Target, a small CPxCG-related zinc finger protein from Halorubrum (possibly a single domain of it): MNPFDRGGSCANGHYFASPKQAGDGTYYCPKCNVKNVAPGTDGVEDGGRCRRGHYFEEPTQLGHGAFGCPACESTDIEPATDPFDDGGVCENGHEFRVPDRTDAGVARCRECGTRELEPN

Starting binder, a 93-residue miniprotein: SYERARRALRLYRRIMRRAKKILKGPGEKYFRRFSELANEMTLEELEEIMERFGEELEELLELARRNPEEFERRFDEFMEEIRRELEEYRRRQ

Here is the predicted structure of the unmutated complex.
Amino acid sequence: MNPFDRGGSCANGHYFASPKQAGDGTYYCPKCNVKNVAPGTDGVEDGGRCRRGHYFEEPTQLGHGAFGCPACESTDIEPATDPFDDGGVCENGHEFRVPDRTDAGVARCRECGTRELEPN
Amino acid sequence: SYERARRALRLYRRIMRRAKKILKGPGEKYFRRFSELANEMTLEELEEIMERFGEELEELLELARRNPEEFERRFDEFMEEIRRELEEYRRRQ
């Protein structure tokens, strides 16, 4: 059985659905090619945040198998819980109690659609 | 099992995230030097290094905030120690 059947992660902080595998059976991170990879995604598939601050409920899978932010495709993501339970404000000053969301759960301002939000 | 390795990876990622913030600008070269060394390790090697040196690495980062000159001196010593331990670990395999 493949130990990465439920995805994995690497020492550089990438999460992935599938690793690369060399002819000798060694597994590699599909984004950065390091071999210090381990099974398990730390729950990022159930909610995460990218470096730019986008929260999402479900990451997108990039072509080589790494997970990325569905709003910006960054592979710099981490597991997170929804930060907007108490509302927030967008970069254009619109306040909201509940953000609008895409199918992937990426939060957006209901007024202007921007994904650049600050939680309360 | 992979649970110990996953814990080591999580610890390493947490430390490196902090290091990137603390070592912005002129300190970025130290972040890069350690990262490049770690990128060449297997999972088992990284787990071993984090077990043996994780606490010292955290202490070194706090030192970088308080006393950059002392950090720079101790960083070179730290890197040499890790290289020696890694080489010895590999010879035992």
């Amino acid at each position: 059985m493949n130990p990465f059947d439920r995805g994995g992660s690497c020492a550089n902080g990438h999460y992935f659905a599938s690793p690369k595998q060399a002819g000798d059976g060694t597994y590699y991170c599909p984004k950065c090619n390091v071999k210090n990879v381990a099974p398990g995604t730390d729950g990022v598939e159930d909610g995460g945040r990218c470096r730019r601050g986008h929260y999402f409920e479900e990451p997108t899978q990039l072509g080589h198998g790494a997970f990325g932010c569905p709003a910006c495709e960054s592979t710099d993501i981490e597991p997170a819980t929804d930060p907007f339970d108490d509302g927030g404000v967008c970069e254009n000053g619109h306040e909201f109690r509940v953000p609008d969301r895409t199918d992937a759960g990426v939060a957006r301002c209901r007024e202007c659609g921007t994904r650049e939000l600050e939680p309360n | 099992s992979y649970e110990r390795a996953r814990r080591a990876l999580r610890l390493y990622r947490r430390i490196m995230r902090r290091a990137k913030k603390i070592l912005k600008g002129p300190g970025e070269k130290y972040f890069r030097r350690f990262s490049e060394l770690a990128n060449e390790m297997t999972l088992e090697e990284l787990e071993e290094i984090m077990e043996r040196f994780g606490e010292e690495l955290e202490e070194l980062l706090e030192l970088a905030r308080r006393n950059p000159e002392e950090f720079e001196r101790r960083f070179d010593e730290f890197m040499e120690e890790i290289r020696r331990e890694l080489e010895e670990y590999r010879r035992r395999q």

The site centered on target residues Ser9 to Tyr15 and Val34 to Asp42. The binder's first helix lay against the former stretch and offered arginines to target Asp42 and Glu78, while the second and third helices and their connecting loop gathered around target Asn36. All structures and effects on binding were computed rather than measured, and may be mistaken.

## Trial 1: Leu61 to Val

Leu61 to Val, compared with the starting binder, held the advantage in predicted binding. Neither residue made lasting contact with the target from this position in the third helix, so the interface did not explain the gain. The variant became the working design.

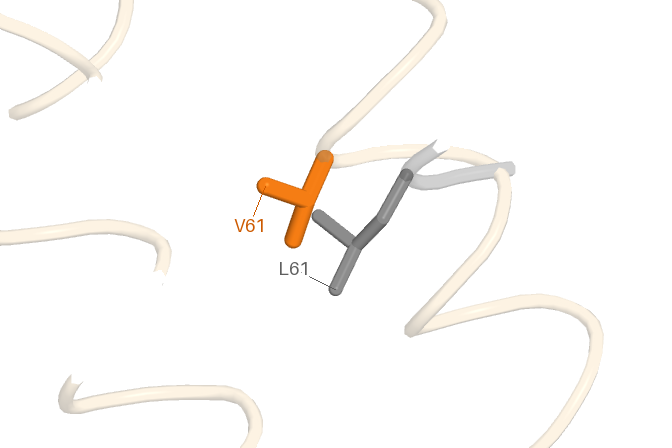
Leu61 to Val, with no target residue near enough to draw; close-ups show the old side chain in gray, the new in orange and target residues in blue. Only one of the repeated predictions is pictured each time, with dashes for its possible hydrogen bonds; the discussion ignores those that don't recur across predictions.

## Trial 2: Leu46 to Phe

With Leu46 changed to Phe, the binder was predicted to bind far less readily. Leu46, in the third helix, had rested against target Asn36, whereas the variant could not be placed reliably on the target. A rigid ring may have fitted poorly in the space that leucine filled.

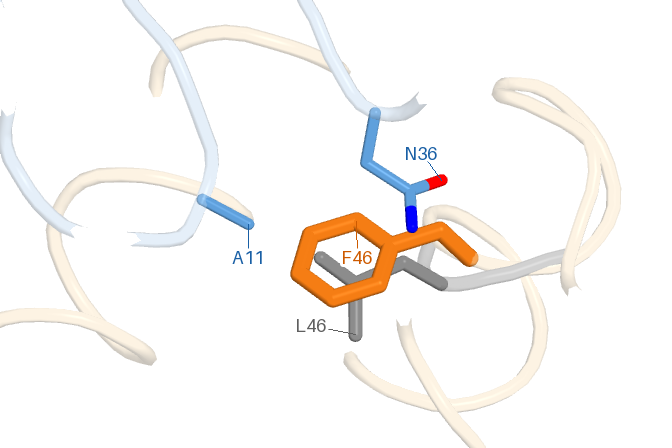
Leu46 to Phe, with target Ala11 and Asn36.

## Trial 3: Asn39 to Ser

Substituting Ser for Asn39 severely undermined the modelled interaction. From the second helix, Asn39 had hydrogen-bonded to target Asn12 and leaned on target Val34. Serine only grazed target Val34, Lys35 and Asn36, and was probably too short to preserve the bond.

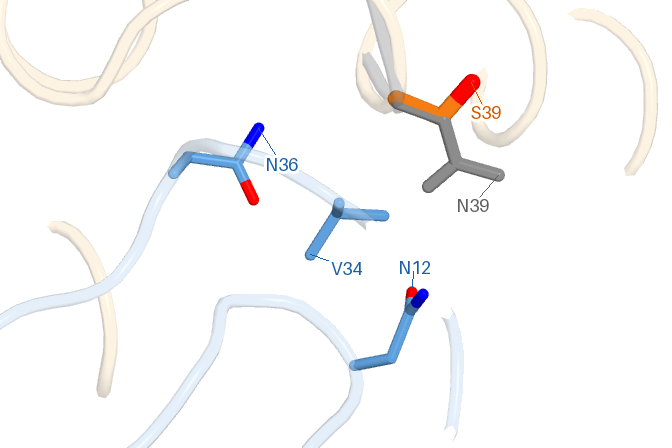
Asn39 to Ser, with target Asn12, Val34 and Asn36.

## Trial 4: Arg13 to Trp

Arg13 to Trp was expected to strongly disfavor complex formation. This first-helix arginine had hydrogen-bonded to target Ser9, Tyr15 and the Cys10 backbone, touched Ala11 and Gly13, and formed a salt bridge with Asp42. Tryptophan left the docking uncertain, plausibly because a neutral indole could not replace arginine's charge and spread of hydrogen-bond donors.

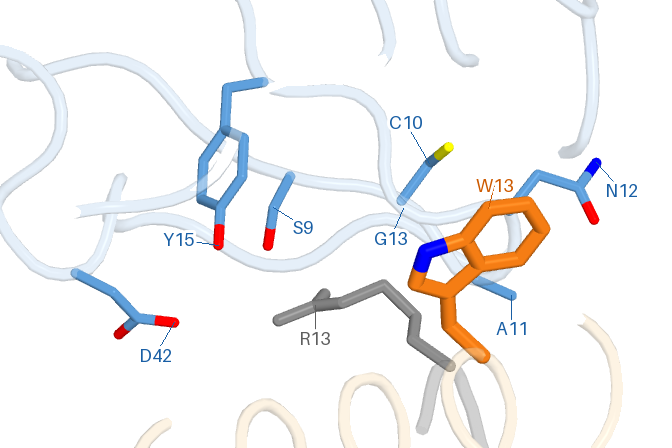
Arg13 to Trp, with target Ser9 through Gly13, Tyr15 and Asp42.

## Trial 5: Asn39 to Ser and Met41 to Trp

For Asn39 to Ser with Met41 to Trp, predicted binding deteriorated relative to the working design. Serine again lost the bond to target Asn12, and binder Arg6 lost a salt bridge to target Asp42. In the loop, Trp41 kept methionine's backbone hydrogen bond to target Asn36. The setback was smaller than with Ser39 alone, suggesting that tryptophan partly compensated.

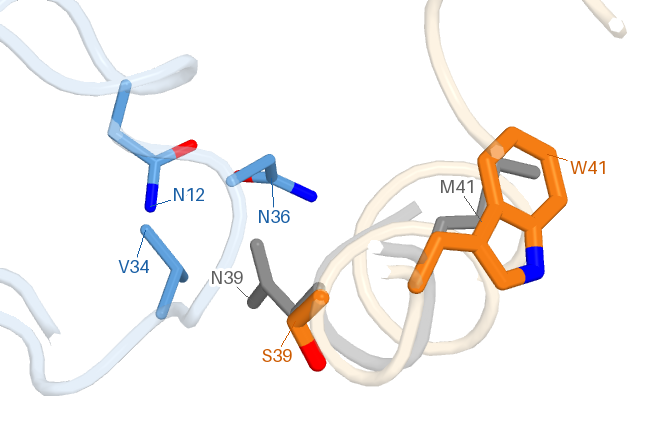
Asn39 to Ser and Met41 to Trp, with target Asn12, Val34 and Asn36.

## Trial 6: Tyr30 to Lys

Tyr30 to Lys, set against the working design, fell far behind in computed binding. Neither side chain consistently reached the target from the second helix, although binder Lys20 now lay near the like-charged target Arg51. The contacts hardly accounted for so large a loss; the ring may have supported the binder's own fold.

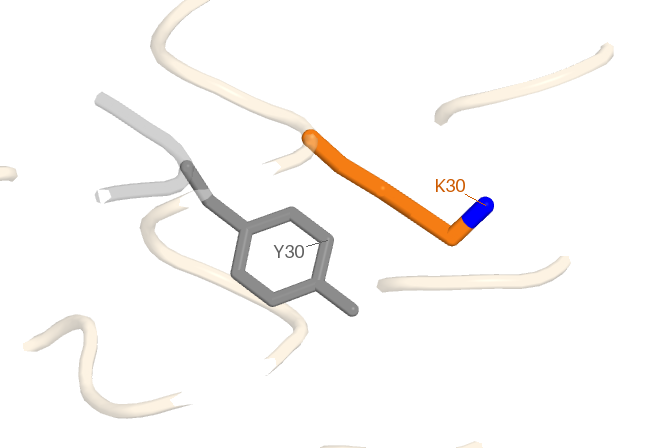
Tyr30 to Lys, with no target residue near enough to draw.

## Trial 7: Leu46 to Tyr

Carrying Tyr in place of Leu46, the binder was expected to engage the target much less readily. Leucine's contact with target Asn36 gave way to an ill-defined complex. Adding a hydroxyl to the ring brought no rescue, consistent with aromatic bulk being unsuitable here.

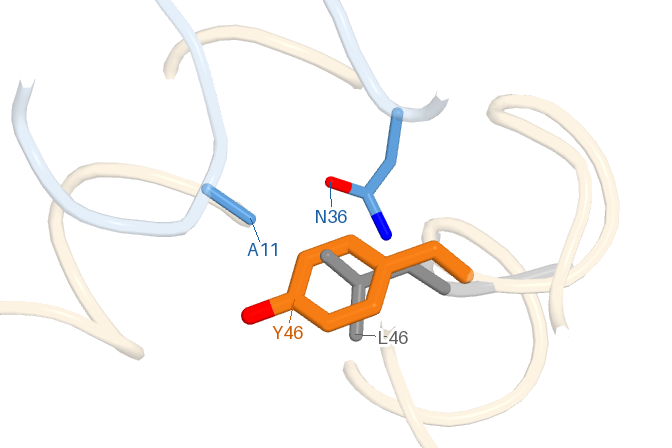
Leu46 to Tyr, laid onto the earlier design's pose, with target Ala11 and Asn36.

## Trial 8: Met16 to Arg and Ala38 to Leu

Met16 to Arg and Ala38 to Leu together greatly weakened the predicted interaction. Met16, in the first helix, had no persistent target contact, while the backbone of Ala38, in the second, had hydrogen-bonded to target Asn36. No dependable binding mode emerged. Either the new charge or the added bulk could have been responsible.

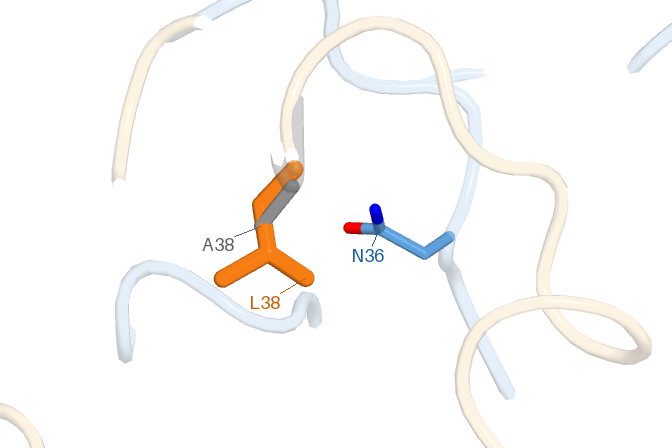
Ala38 to Leu, with target Asn36.

## Trial 9: Leu9 to Ala

Leu9 to Ala was predicted to weigh heavily against complex formation. Leucine had reached from the first helix to target Cys10 and Ala11, and the alanine variant found no settled position. Shortening the side chain probably removed needed hydrophobic contact.

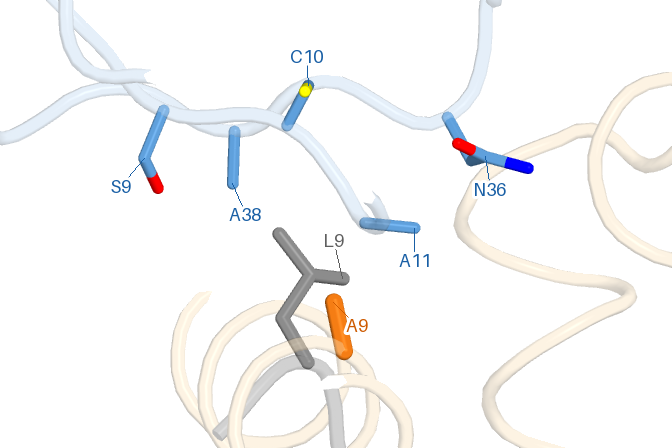
Leu9 to Ala, laid onto the earlier design's pose, with target Ser9, Cys10, Ala11, Asn36 and Ala38.

## Trial 10: Met41 to Ser

For Met41 to Ser, computed binding declined sharply from that of the working design. The backbone hydrogen bond to target Asn36 survived, so the contacts did not explain the decline. A large nonpolar side chain may have helped to brace the binder's loop.

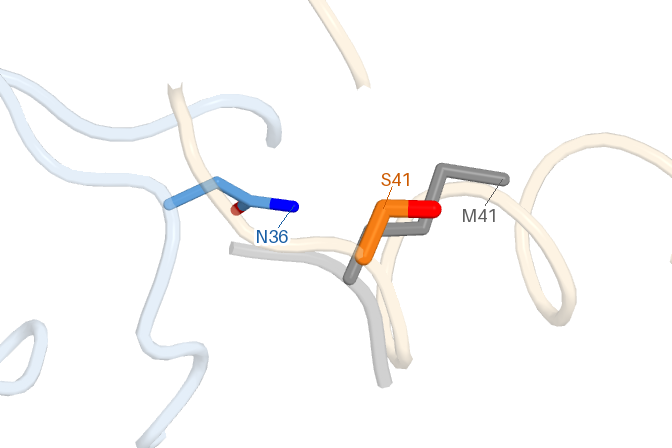
Met41 to Ser, with target Asn36.

## Trial 11: Met41 to Gln

Met41 to Gln left a wide predicted advantage with the working design. Where methionine's backbone had bonded to target Asn36, the variant had no trustworthy placement. Glutamine is similar in length but polar, suggesting that size alone was insufficient.

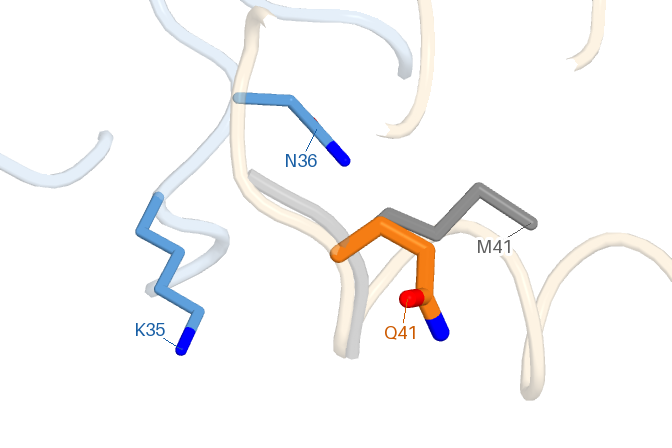
Met41 to Gln, laid onto the earlier design's pose, with target Lys35 and Asn36.

## Trial 12: Tyr12 to Phe

With Tyr12 replaced by Phe, the modelled binder associated far less readily. Tyr12 had lain against target Ala11 from the first helix, but the variant's docking was unresolved. Only a hydroxyl was removed, and no target contact explained its apparent importance.

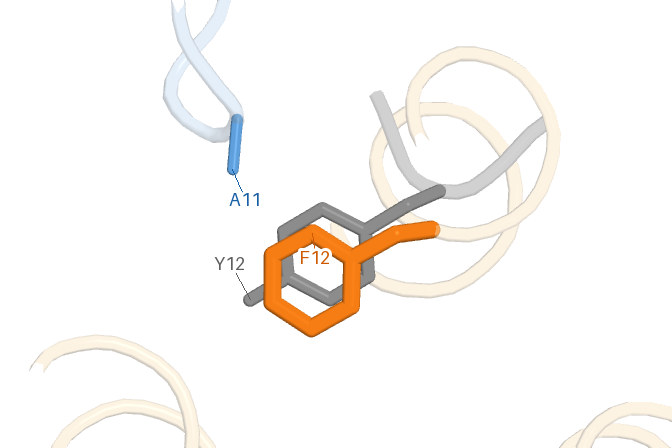
Tyr12 to Phe, with target Ala11.

## Trial 13: Glu3 to Val and Met41 to Trp

Glu3 to Val and Met41 to Trp together greatly reinforced the predicted interaction. Glu3 had made no regular target contact, but Val3, early in the first helix, met target Glu58. Trp41 retained the backbone bond to target Asn36.

The first helix also changed partners. Binder Arg6 and Arg10 gave up their salt bridges to target Asp42 and paired with target Glu58, while binder Leu9 exchanged target Cys10 for target Ala38. Removing a negative charge may have eased the approach to this acidic surface, and trial 5 hinted that tryptophan contributed, but neither substitution was tested alone. Both were carried into the working design.

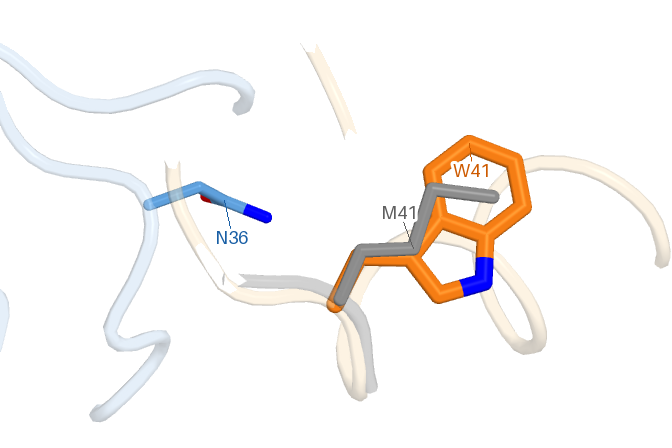
Met41 to Trp, with the old binder laid onto the new pose and target Asn36 drawn.

## Trial 14: Arg10 to Glu

Arg10 to Glu was computed to make complex formation much less favorable. Arg10 had nestled among target Glu45, Asp46, Glu57 and Glu58, hydrogen-bonding to the Glu57 backbone and forming a salt bridge with Glu58. Glutamate instead sat near the like-charged target Asp42. Binder Val3 and Arg6 lost target Glu58, and binder Arg6 and Arg13 returned to target Asp42. Charge reversal apparently drove the helix off the acidic patch.

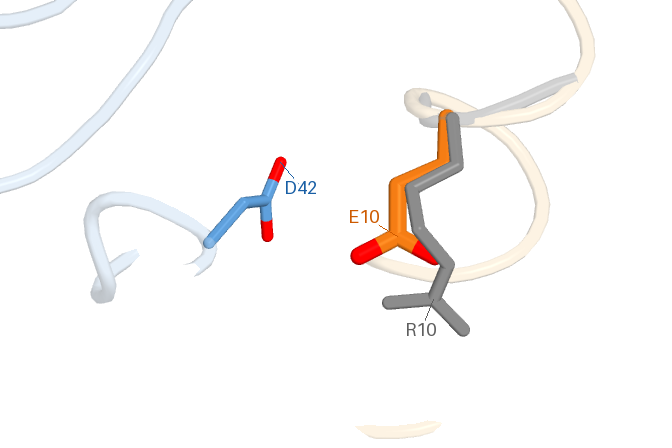
Arg10 to Glu, with the old binder laid onto the new pose and target Asp42 drawn.

## Trial 15: Asn39 to Glu and Leu43 to Pro

For Asn39 to Glu with Leu43 to Pro, predicted binding dropped far below that of the working design. Asn39 had bonded to target Asn12, and Leu43 had covered target Asn36, Val37 and Ala38. The variant yielded no convincing complex. Glutamate lacks asparagine's amide donor, and proline could have distorted the third helix, but their effects were inseparable.

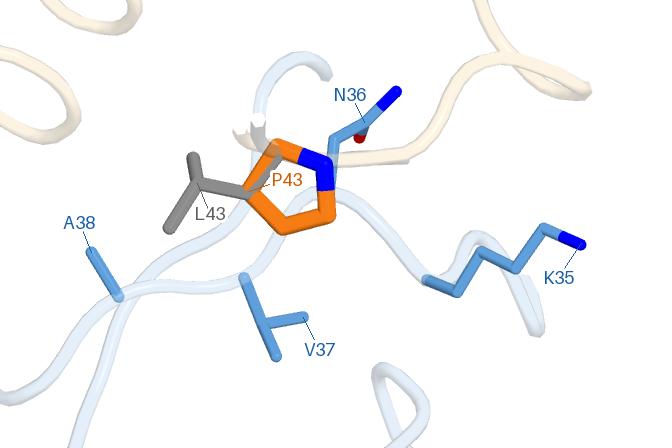
Leu43 to Pro, laid onto the earlier design's pose, with target Lys35, Asn36, Val37 and Ala38.

## Trial 16: Leu9 to Arg and Leu46 to Phe

Leu9 to Arg combined with Leu46 to Phe gave a much poorer expected affinity. Leu9 had contacted target Ala11 and Ala38, and Leu46 target Asn36; the variant could not be positioned with any certainty. Phe46 had already fared badly alone, so arginine's share of the loss remained unknown.

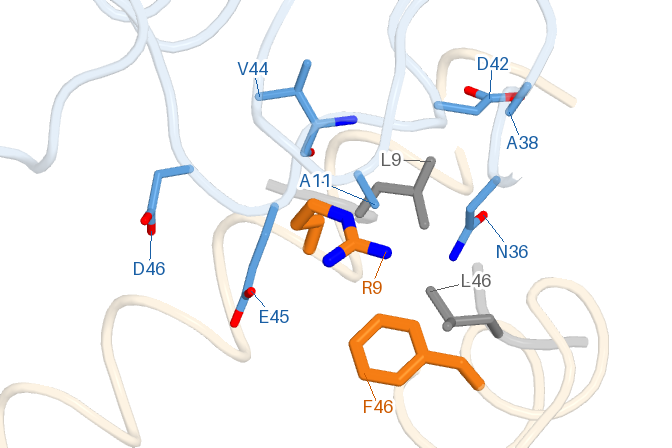
Leu9 to Arg and Leu46 to Phe, with target Ala11, Asn36, Ala38, Asp42, Val44, Glu45 and Asp46.

## The final design

The best design came from trial 13 and carried Glu3 to Val, Met41 to Trp and Leu61 to Val. It was predicted to bind far better than the starting binder, through a confidently modelled interface.

Final sequence: SYVRARRALRLYRRIMRRAKKILKGPGEKYFRRFSELANEWTLEELEEIMERFGEELEELVELARRNPEEFERRFDEFMEEIRRELEEYRRRQ

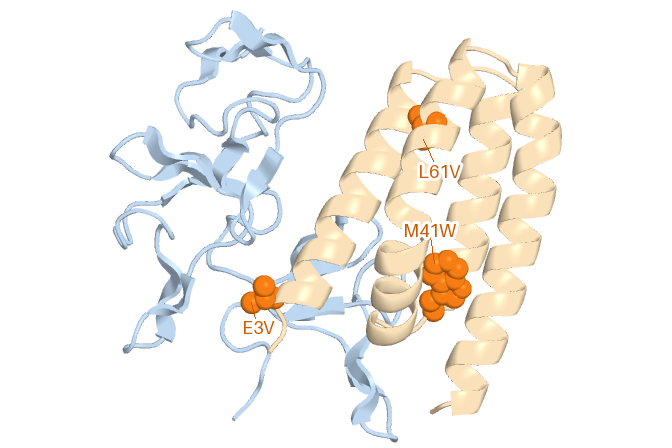
The final complex, with the target in pale blue, the binder in pale orange and the side chains that differ from the start as orange spheres.

The predictions favored a first helix presenting positive charge to the target's acidic surface. Binder Arg6 and Arg10 paired with target Glu58, Arg13 and Arg17 with target Asp46, and Arg14 with target Asp82. Arg13 also hydrogen-bonded to target Ser9 and Cys10. Against target Ala11, the preferred binder residues were leucine at 9 and tyrosine at 12.

Around target Asn36, the predictions favored backbone hydrogen bonds from binder positions 38 and 41, a large nonpolar side chain at 41, and leucines at 43 and 46, with asparagine at 39 reaching target Asn12. The best design also had valines at 3 and 61 and kept Tyr30. The changes to avoid, as modelled, were an acid at binder position 10, tryptophan at 13, rings at 46, serine or glutamine at 41, shorter side chains at 9 or 39, and loss of the tyrosine at 12 or 30.